The target is bacterial tRNA-specific adenosine deaminase.

Target sequence: MATPKDYGFMQRALELAEIAAERGEVPVGAVVVQNGEIIGEGSNRPIGNCDPSAHAEIVALRRAADHAGNYRLPDATLYVTIEPCTMCFGAMIHARISRLVYGATEPRAGVVESQLQLGQAGFFNHRIAVEGGVMAEEGGDLVRDFFQRKR

Starting minibinder sequence: RRRLTRSRRHARLRRIFRRMFREMRRRGLVPNAESFEREIREQYSRYGWSKESRRALREALEELEREERR

Computed backbone of the complex, before any changes:
């Protein structure tokens, strides 16, 4: 269930999404939180980094793991402005995060509630509690506005 | 150029705080604008408050209070 603190952390993710947009990247932002502190931040960067895996979630997870000195991040929560894709959800499983909070749905590539329901899959050796819809209107508006400017 | 970017960021922050308050109130997380302000100030003090963020929050709260009097 969403808490007041989730909104503050999602607001930071939204700021990171805006940074991605300013760089010409699809505006997705993410933060990883452990023990009430942000330990990793990410903006979507596949174009700028020449890296097809440089989604906001992956960047945030890499920075969080470096901060913690461990690729496993127990009791961590990942906040992301848009529903994660298969790649990013798999990375969260490998990182052993406890909770995922996302904003807007991603109908084409989202795998939590859109294309699949990976949070309910039985074959993973780890479970992530999922919460969607936090600041969904703003997360969705950023992406929509970004693509409308390209027209 | 810098002023236009700050103006757009300020307007976006005001919209975000207004949406955040309405959503948190709908979910029962804060009962009113004063409680929302207290919650946001506490959270943002840990991560650095810009003058732009503080101003945007104040203006968003003033707008919300005026709307509630209608």
């Amino acid at each position: 269930m969403a808490t007041p603190k989730d909104y503050g952390f999602m607001q930071r993710a939204l700021e990171l999404a805006e940074i991605a947009a300013e760089r010409g990247e699809v505006p997705v932002g993410a933060v990883v939180v452990q023990n009430g502190e942000i330990i990793g931040e990410g903006s979507n960067r596949p174009i700028g980094n020449c890296d097809p895996s440089a989604h906001a979630e992956i960047v945030a997870l890499r920075r969080a793991a470096d901060h913690a000195g461990n690729y496993r991040l127990p009791d961590a929560t990942l906040y992301v402005t848009i529903e994660p894709c298969t790649m990013c959800f798999g990375a969260m499983i490998h990182a052993r995060i406890s909770r995922l909070v996302y904003g807007a749905t991603e109908p084409r590539a989202g795998v939590v509630e859109s294309q699949l329901q990976l949070g309910q899959a039985g074959f993973f050796n780890h479970r992530i509690a999922v919460e969607g819809g936090v600041m969904a209107e703003e997360g969705g508006d950023l992406v929509r506005d970004f693509f409308q400017r390209k027209r | 150029r810098r002023r236009l970017t700050r103006s757009r960021r300020h307007a976006r922050l005001r919209r975000i705080f207004r949406r955040m308050f309405r959503e948190m109130r709908r979910r029962g997380l804060v009962p009113n604008a004063e409680s929302f302000e207290r919650e946001i100030r506490e959270q943002y003090s840990r991560y650095g408050w810009s003058k732009e963020s503080r101003r945007a929050l104040r203006e968003a709260l003033e707008e919300l209070e005026r709307e509630e009097r209608r």

Every structure and outcome here is a computed prediction; nothing has been measured.

## Variant 1

Which way do R12K and R46N shift the starting design's affinity for the target?

Prediction: Upward; affinity likely rises.

The binder's Arg12 forms a salt bridge with target Glu18 and rests against Leu142, but lies near the target's positively charged Arg149. Lysine keeps the bridge without that close approach, which may ease repulsion. In binder helix 3, Asn46 gives up a salt bridge to target Glu37. Either mutation could be responsible, and both carry forward in the current lead.

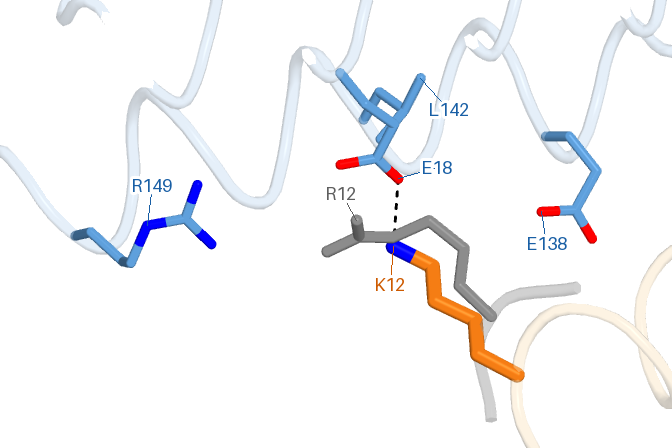
R12K with target Glu18, Glu138, Leu142 and Arg149, showing the old side chain in gray, the new in orange and target residues in blue. The close-ups each come from a single predicted structure, whose polar contacts are dashed; only those that persist from model to model count as bonds in the text.

## Variant 2

Should you prioritize Q43T when choosing which binders to make?

Prediction: No; binding is expected to fall below the current lead's.

In binder helix 3, Gln43 lies against target Lys5, whereas threonine meets target Gly8 and Phe9. Nearby, binder Tyr47 trades target Gly8 for Ile38. A short, branched side chain may seat this helix less well, despite the new contacts. Gln43 stays.

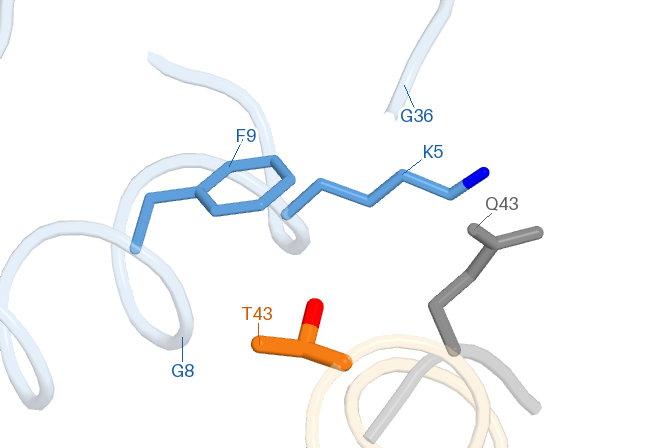
Q43T with target Lys5, Gly8, Phe9 and Gly36.

## Variant 3

After F17H and L29E, how well does this binder bind?

Prediction: Probably far less well than the current lead.

Binder Phe17 touches target Gln11, while Leu29, in a binder loop, covers target Ala2, Thr3, Pro4 and Tyr7. The variant cannot be placed reliably, so its contacts are unknown. Both mutations make a hydrophobic side chain polar, and burying glutamate against proline and tyrosine rings could be costly. Neither is kept.

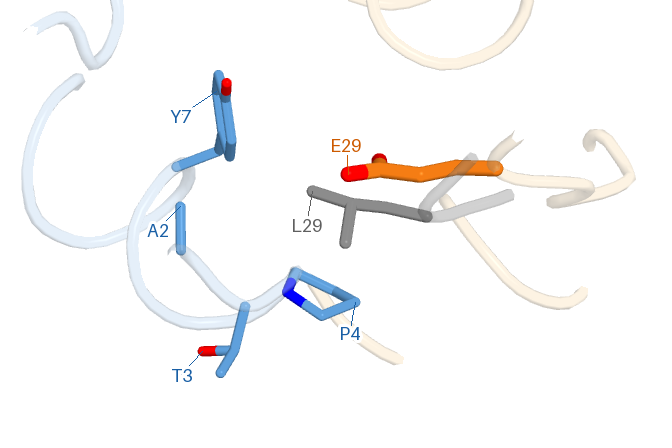
L29E laid onto the earlier design's pose, with target Ala2, Thr3, Pro4 and Tyr7.

## Variant 4

In which direction do F17M and S53A move affinity?

Prediction: Downward; affinity likely drops sharply.

Methionine replaces the ring that meets target Gln11, and alanine removes the hydroxyl through which Ser53, in binder helix 4, hydrogen-bonds to target Glu15. No dependable bound structure emerges. Either loss might explain the drop, and the current lead stands.

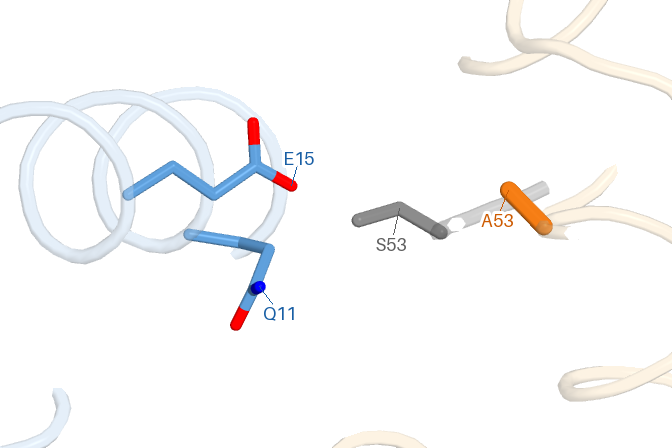
S53A with target Gln11 and Glu15.

## Variant 5

Does a binder with Y47E and S50T deserve priority?

Prediction: No; modelled binding weakens.

The ring of binder Tyr47 lies over target Gly8 and Phe9, a nonpolar patch that probably suits glutamate poorly. Binder Ser50 only grazes target Glu15. Neither replacement holds a lasting contact, and the binder shifts, losing hydrogen bonds from its Gly48 and Trp49 to target Arg12 and Gly8, respectively. Both mutations are dropped.

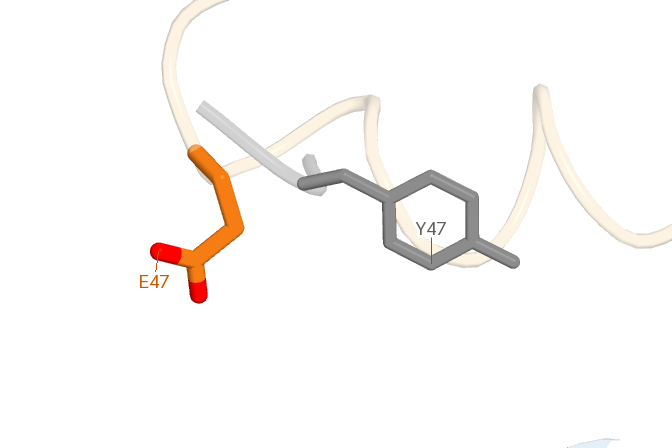
Y47E with the old binder laid onto the new pose and no target residue near enough to draw.

## Variant 6

How well does the binder hold its target after M20Q?

Prediction: Probably much less well than before.

Met20, in binder helix 2, nestles among target Tyr7, Gln11 and Met135. Glutamine is similar in length but ends in a polar amide, and with it the binder finds no convincing placement. This single mutation suggests that the site needs hydrophobic character as well as reach. Met20 stays.

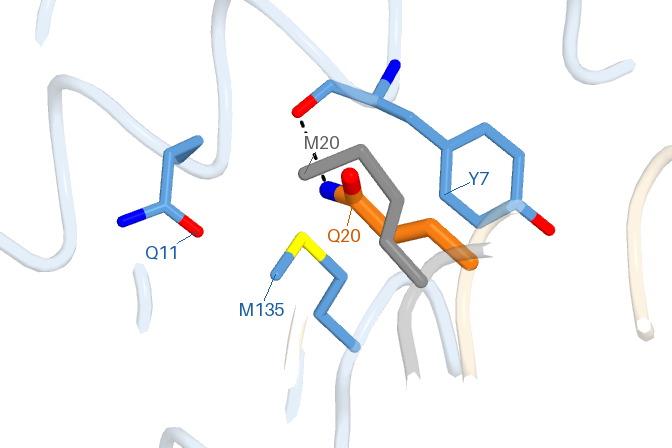
M20Q with target Tyr7, Gln11 and Met135.

## Variant 7

In which direction do T5I and E65K move affinity?

Prediction: Upward; affinity likely increases.

Binder positions 5 and 65, in helices 1 and 4, make no sustained contact with the target before or after, so contacts do not explain the gain. An effect on the binder's own fold or charge is possible. Both mutations join the current lead.

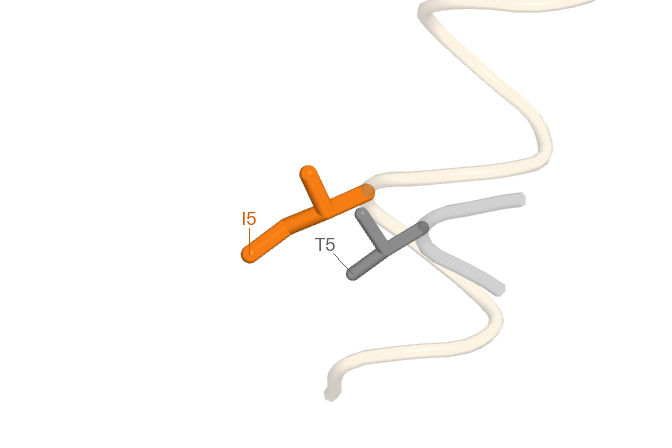
T5I, with no target residue near enough to draw.

## Variant 8

Should I16L with F17L be high on your list to make?

Prediction: No; computed binding falls steeply.

In binder helix 2, Ile16 rests on target Glu138 and Phe17 on target Gln11. Leucine keeps both positions hydrophobic, yet the complex can no longer be modelled with confidence. Shape may therefore matter at one or both positions. The current lead is unchanged.

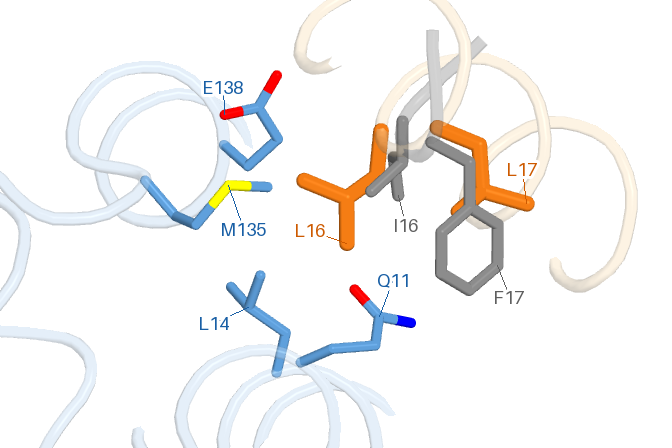
I16L and F17L laid onto the earlier design's pose, with target Gln11, Leu14, Met135 and Glu138.

## Variant 9

With E23N and Y47F, how well does the design bind?

Prediction: Probably far more weakly than before.

Binder Glu23 hydrogen-bonds to target Tyr7 and the backbone of Met135, partners that the shorter asparagine may not reach. Binder Tyr47 lies against target Lys5, Gly8 and Phe9; phenylalanine retains its ring but lacks the hydroxyl. The variant has no reliable pose, and the two effects cannot be separated. Neither mutation is kept.

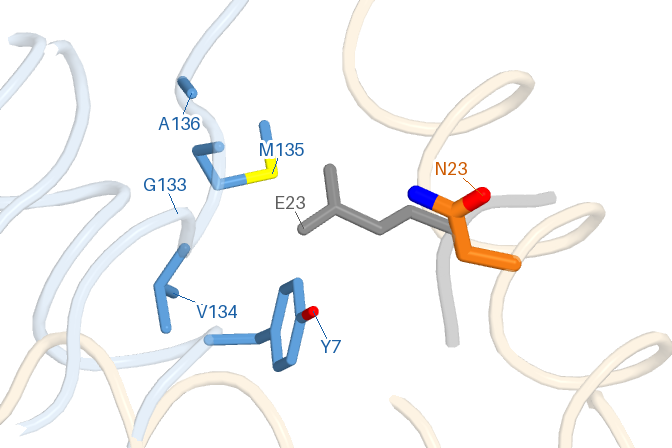
E23N laid onto the earlier design's pose, with target Tyr7, Gly133, Val134, Met135 and Ala136.

## Variant 10

Which way do N46R and W49P shift affinity?

Prediction: Downward; affinity likely drops a long way.

Trp49, in a binder loop, spreads across target Gly8, Gln11 and Arg12 and hydrogen-bonds to the Gly8 backbone. Proline merely brushes target Glu15, and the loop's backbone hydrogen bonds to target Arg12 and Glu15 vanish, perhaps because proline constrains its shape. Binder position 46 hardly reaches the target with either residue. The loop seems the likelier cause, but both mutations are discarded.

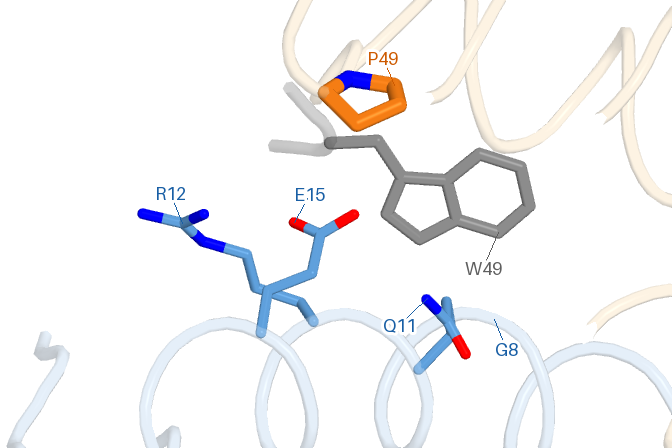
W49P with target Gly8, Gln11, Arg12 and Glu15.

## Variant 11

Is F17Y with M20A worth prioritizing?

Prediction: No; binding is expected to be much weaker.

Alanine is probably too small to fill the space binder Met20 occupies among target Tyr7, Gln11 and Met135, while tyrosine adds a hydroxyl to the ring beside Gln11. No trustworthy complex emerges. The result fits the sensitivity seen with M20Q, though F17Y may contribute. The current lead stands.

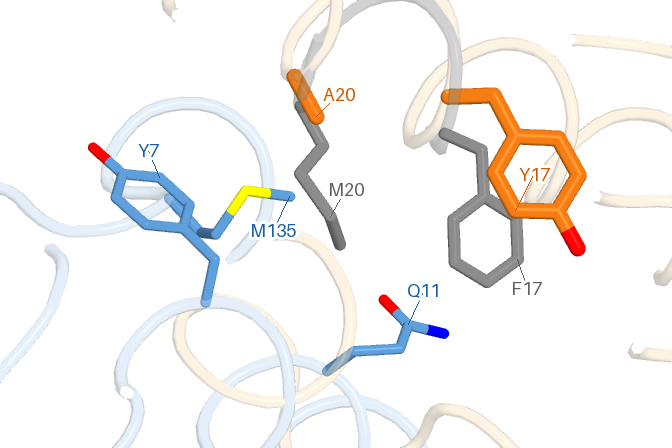
M20A and F17Y laid onto the earlier design's pose, with target Tyr7, Gln11 and Met135.

## Variant 12

After M20L and Y47I, how well does this binder bind?

Prediction: Probably much worse than the current lead.

Branched side chains replace the binder's flexible methionine beside target Tyr7 and Met135 and its flat ring over target Gly8 and Phe9. The binder's placement becomes uncertain. Hydrophobicity alone appears insufficient at one or both sites, and neither mutation carries forward.

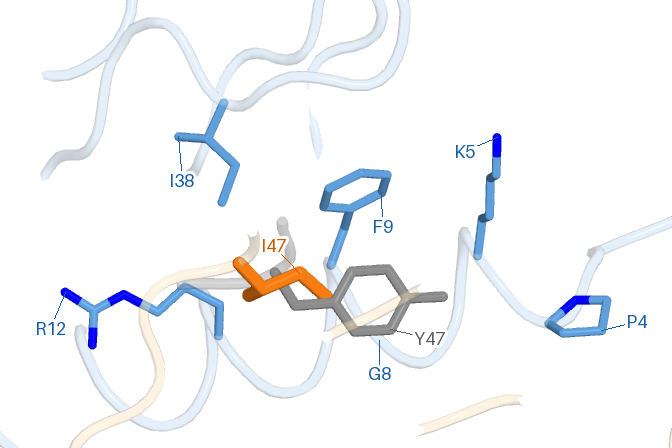
Y47I with target Pro4, Lys5, Gly8, Phe9, Arg12 and Ile38.

## Variant 13

Where does Y44M take affinity for the target?

Prediction: Upward; affinity likely rises.

Neither tyrosine nor methionine at position 44, in binder helix 3, touches the target consistently. The gain belongs to this mutation, but the contacts offer no reason for it; methionine might help the binder's helices settle together. Met44 enters the current lead.

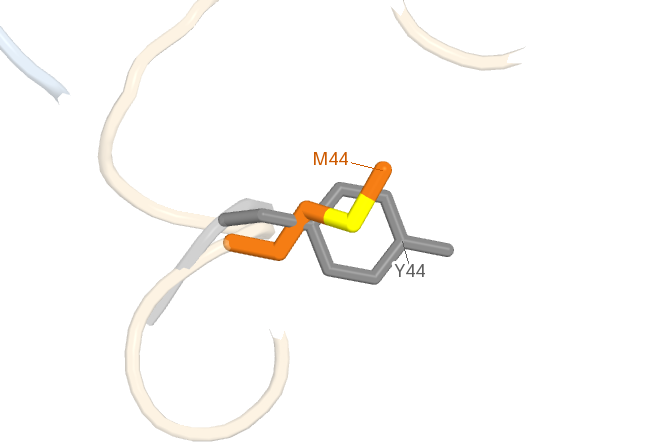
Y44M, with no target residue near enough to draw.

## Variant 14

Should you give priority to N46R with S53A?

Prediction: No; modelled binding falls sharply.

Binder Asn46 only skims the surface, whereas arginine forms a salt bridge with target Glu37 but also approaches the target's positive Lys5. Alanine loses the hydrogen bonds from binder Ser53 to target Gln11 and Glu15, and binder Arg9 loses its bridge to target Glu22. These costs may outweigh the new bridge, although neither mutation is tested alone. Both are set aside.

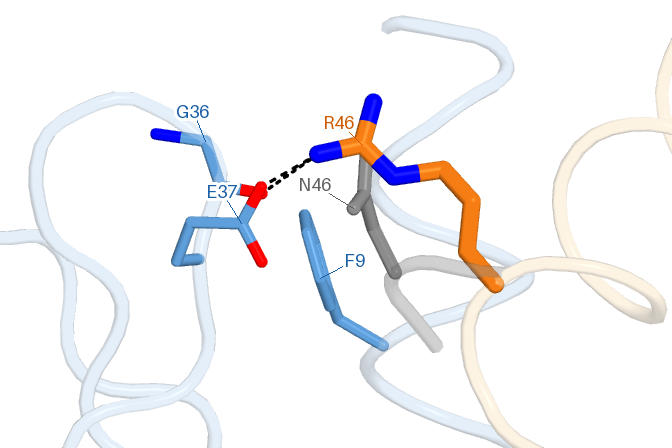
N46R with target Phe9, Gly36 and Glu37.

## Variant 15

How well does the design bind once it carries R19A?

Prediction: Probably far less well than before.

Arg19, in binder helix 2, forms salt bridges with target Glu138 and Asp141. Alanine still touches Glu138 but offers this acidic patch no opposite charge, which likely explains the drop. New packing from binder Ile5 and Arg9 around target Glu22 does not appear to compensate. Arg19 stays.

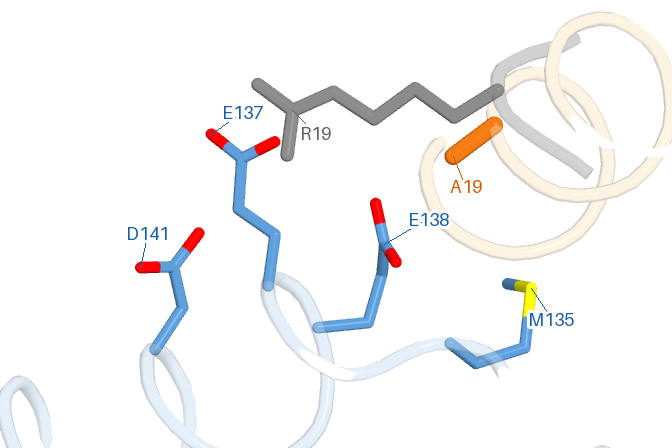
R19A with target Met135, Glu137, Glu138 and Asp141.

## Variant 16

Where does E23R take affinity for the target?

Prediction: Downward; affinity likely falls steeply.

Binder Glu23 sits near the target's similarly charged Glu138, so reversing its charge could seem helpful. However, glutamate also hydrogen-bonds to target Tyr7 and the Met135 backbone, probably as an acceptor, a role the bulkier arginine cannot fill. The variant yields no credible bound arrangement, and Glu23 stays.

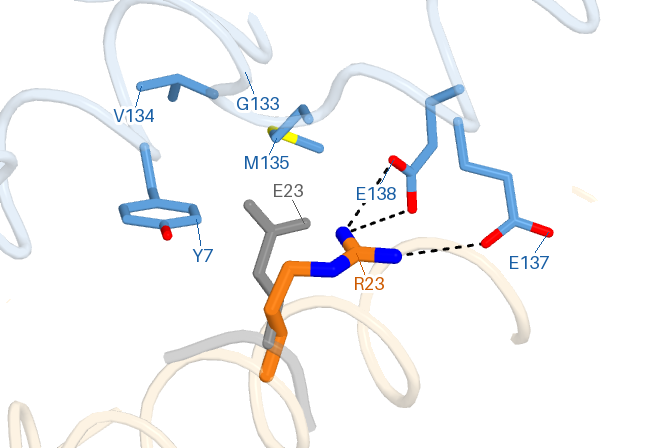
E23R with target Tyr7, Gly133, Val134, Met135, Glu137 and Glu138.

## What the predictions favor

The best design is variant 13, which carries T5I, R12K, Y44M, R46N and E65K. It is predicted to bind far better than the starting design, with a confidently modelled interface.

Final sequence: RRRLIRSRRHAKLRRIFRRMFREMRRRGLVPNAESFEREIREQMSNYGWSKESRRALREALEELKREERR

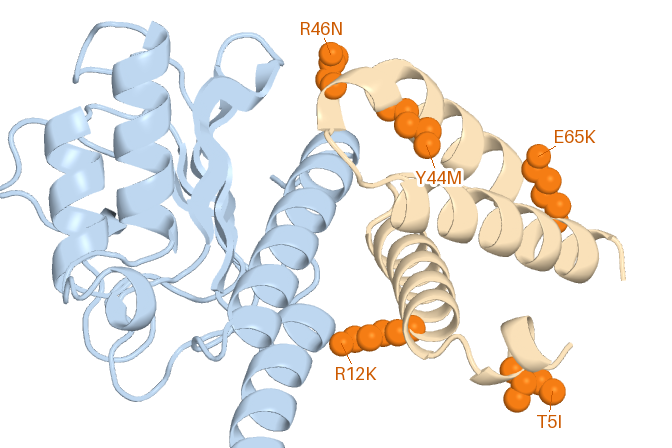
The final complex, with the target in pale blue, the binder in pale orange and side chains that differ from the start as orange spheres.

In binder helix 2, the predictions favor flexible, hydrophobic Met20 among target Tyr7, Gln11 and Met135, hydrogen-bonding Glu23 beside Tyr7 and the Met135 backbone, and positive Arg19 facing Glu138 and Asp141. Single mutations support each choice, as well as glutamine over threonine at binder position 43. Binder Arg9, Lys12 and Arg27 supply further positive charges opposite target Glu22, Glu18 and Glu131.

Paired mutations give less certain support to hydrophobic binder residues Ile16, Phe17 and Leu29, to the aromatic rings of Tyr47 and Trp49 around target Gly8, and to the hydroxyl of binder Ser53 beside target Gln11 and Glu15.

The predictions disfavor making these hydrophobic contacts polar, assuming that hydrophobic shapes are interchangeable, removing the charge at binder position 19 or reversing it at 23. Proline at binder position 49 and arginine at 46 also look unpromising, though neither is isolated. They favor preserving this interface while exploring positions away from it, such as binder position 44, where predicted binding can improve without a new target contact.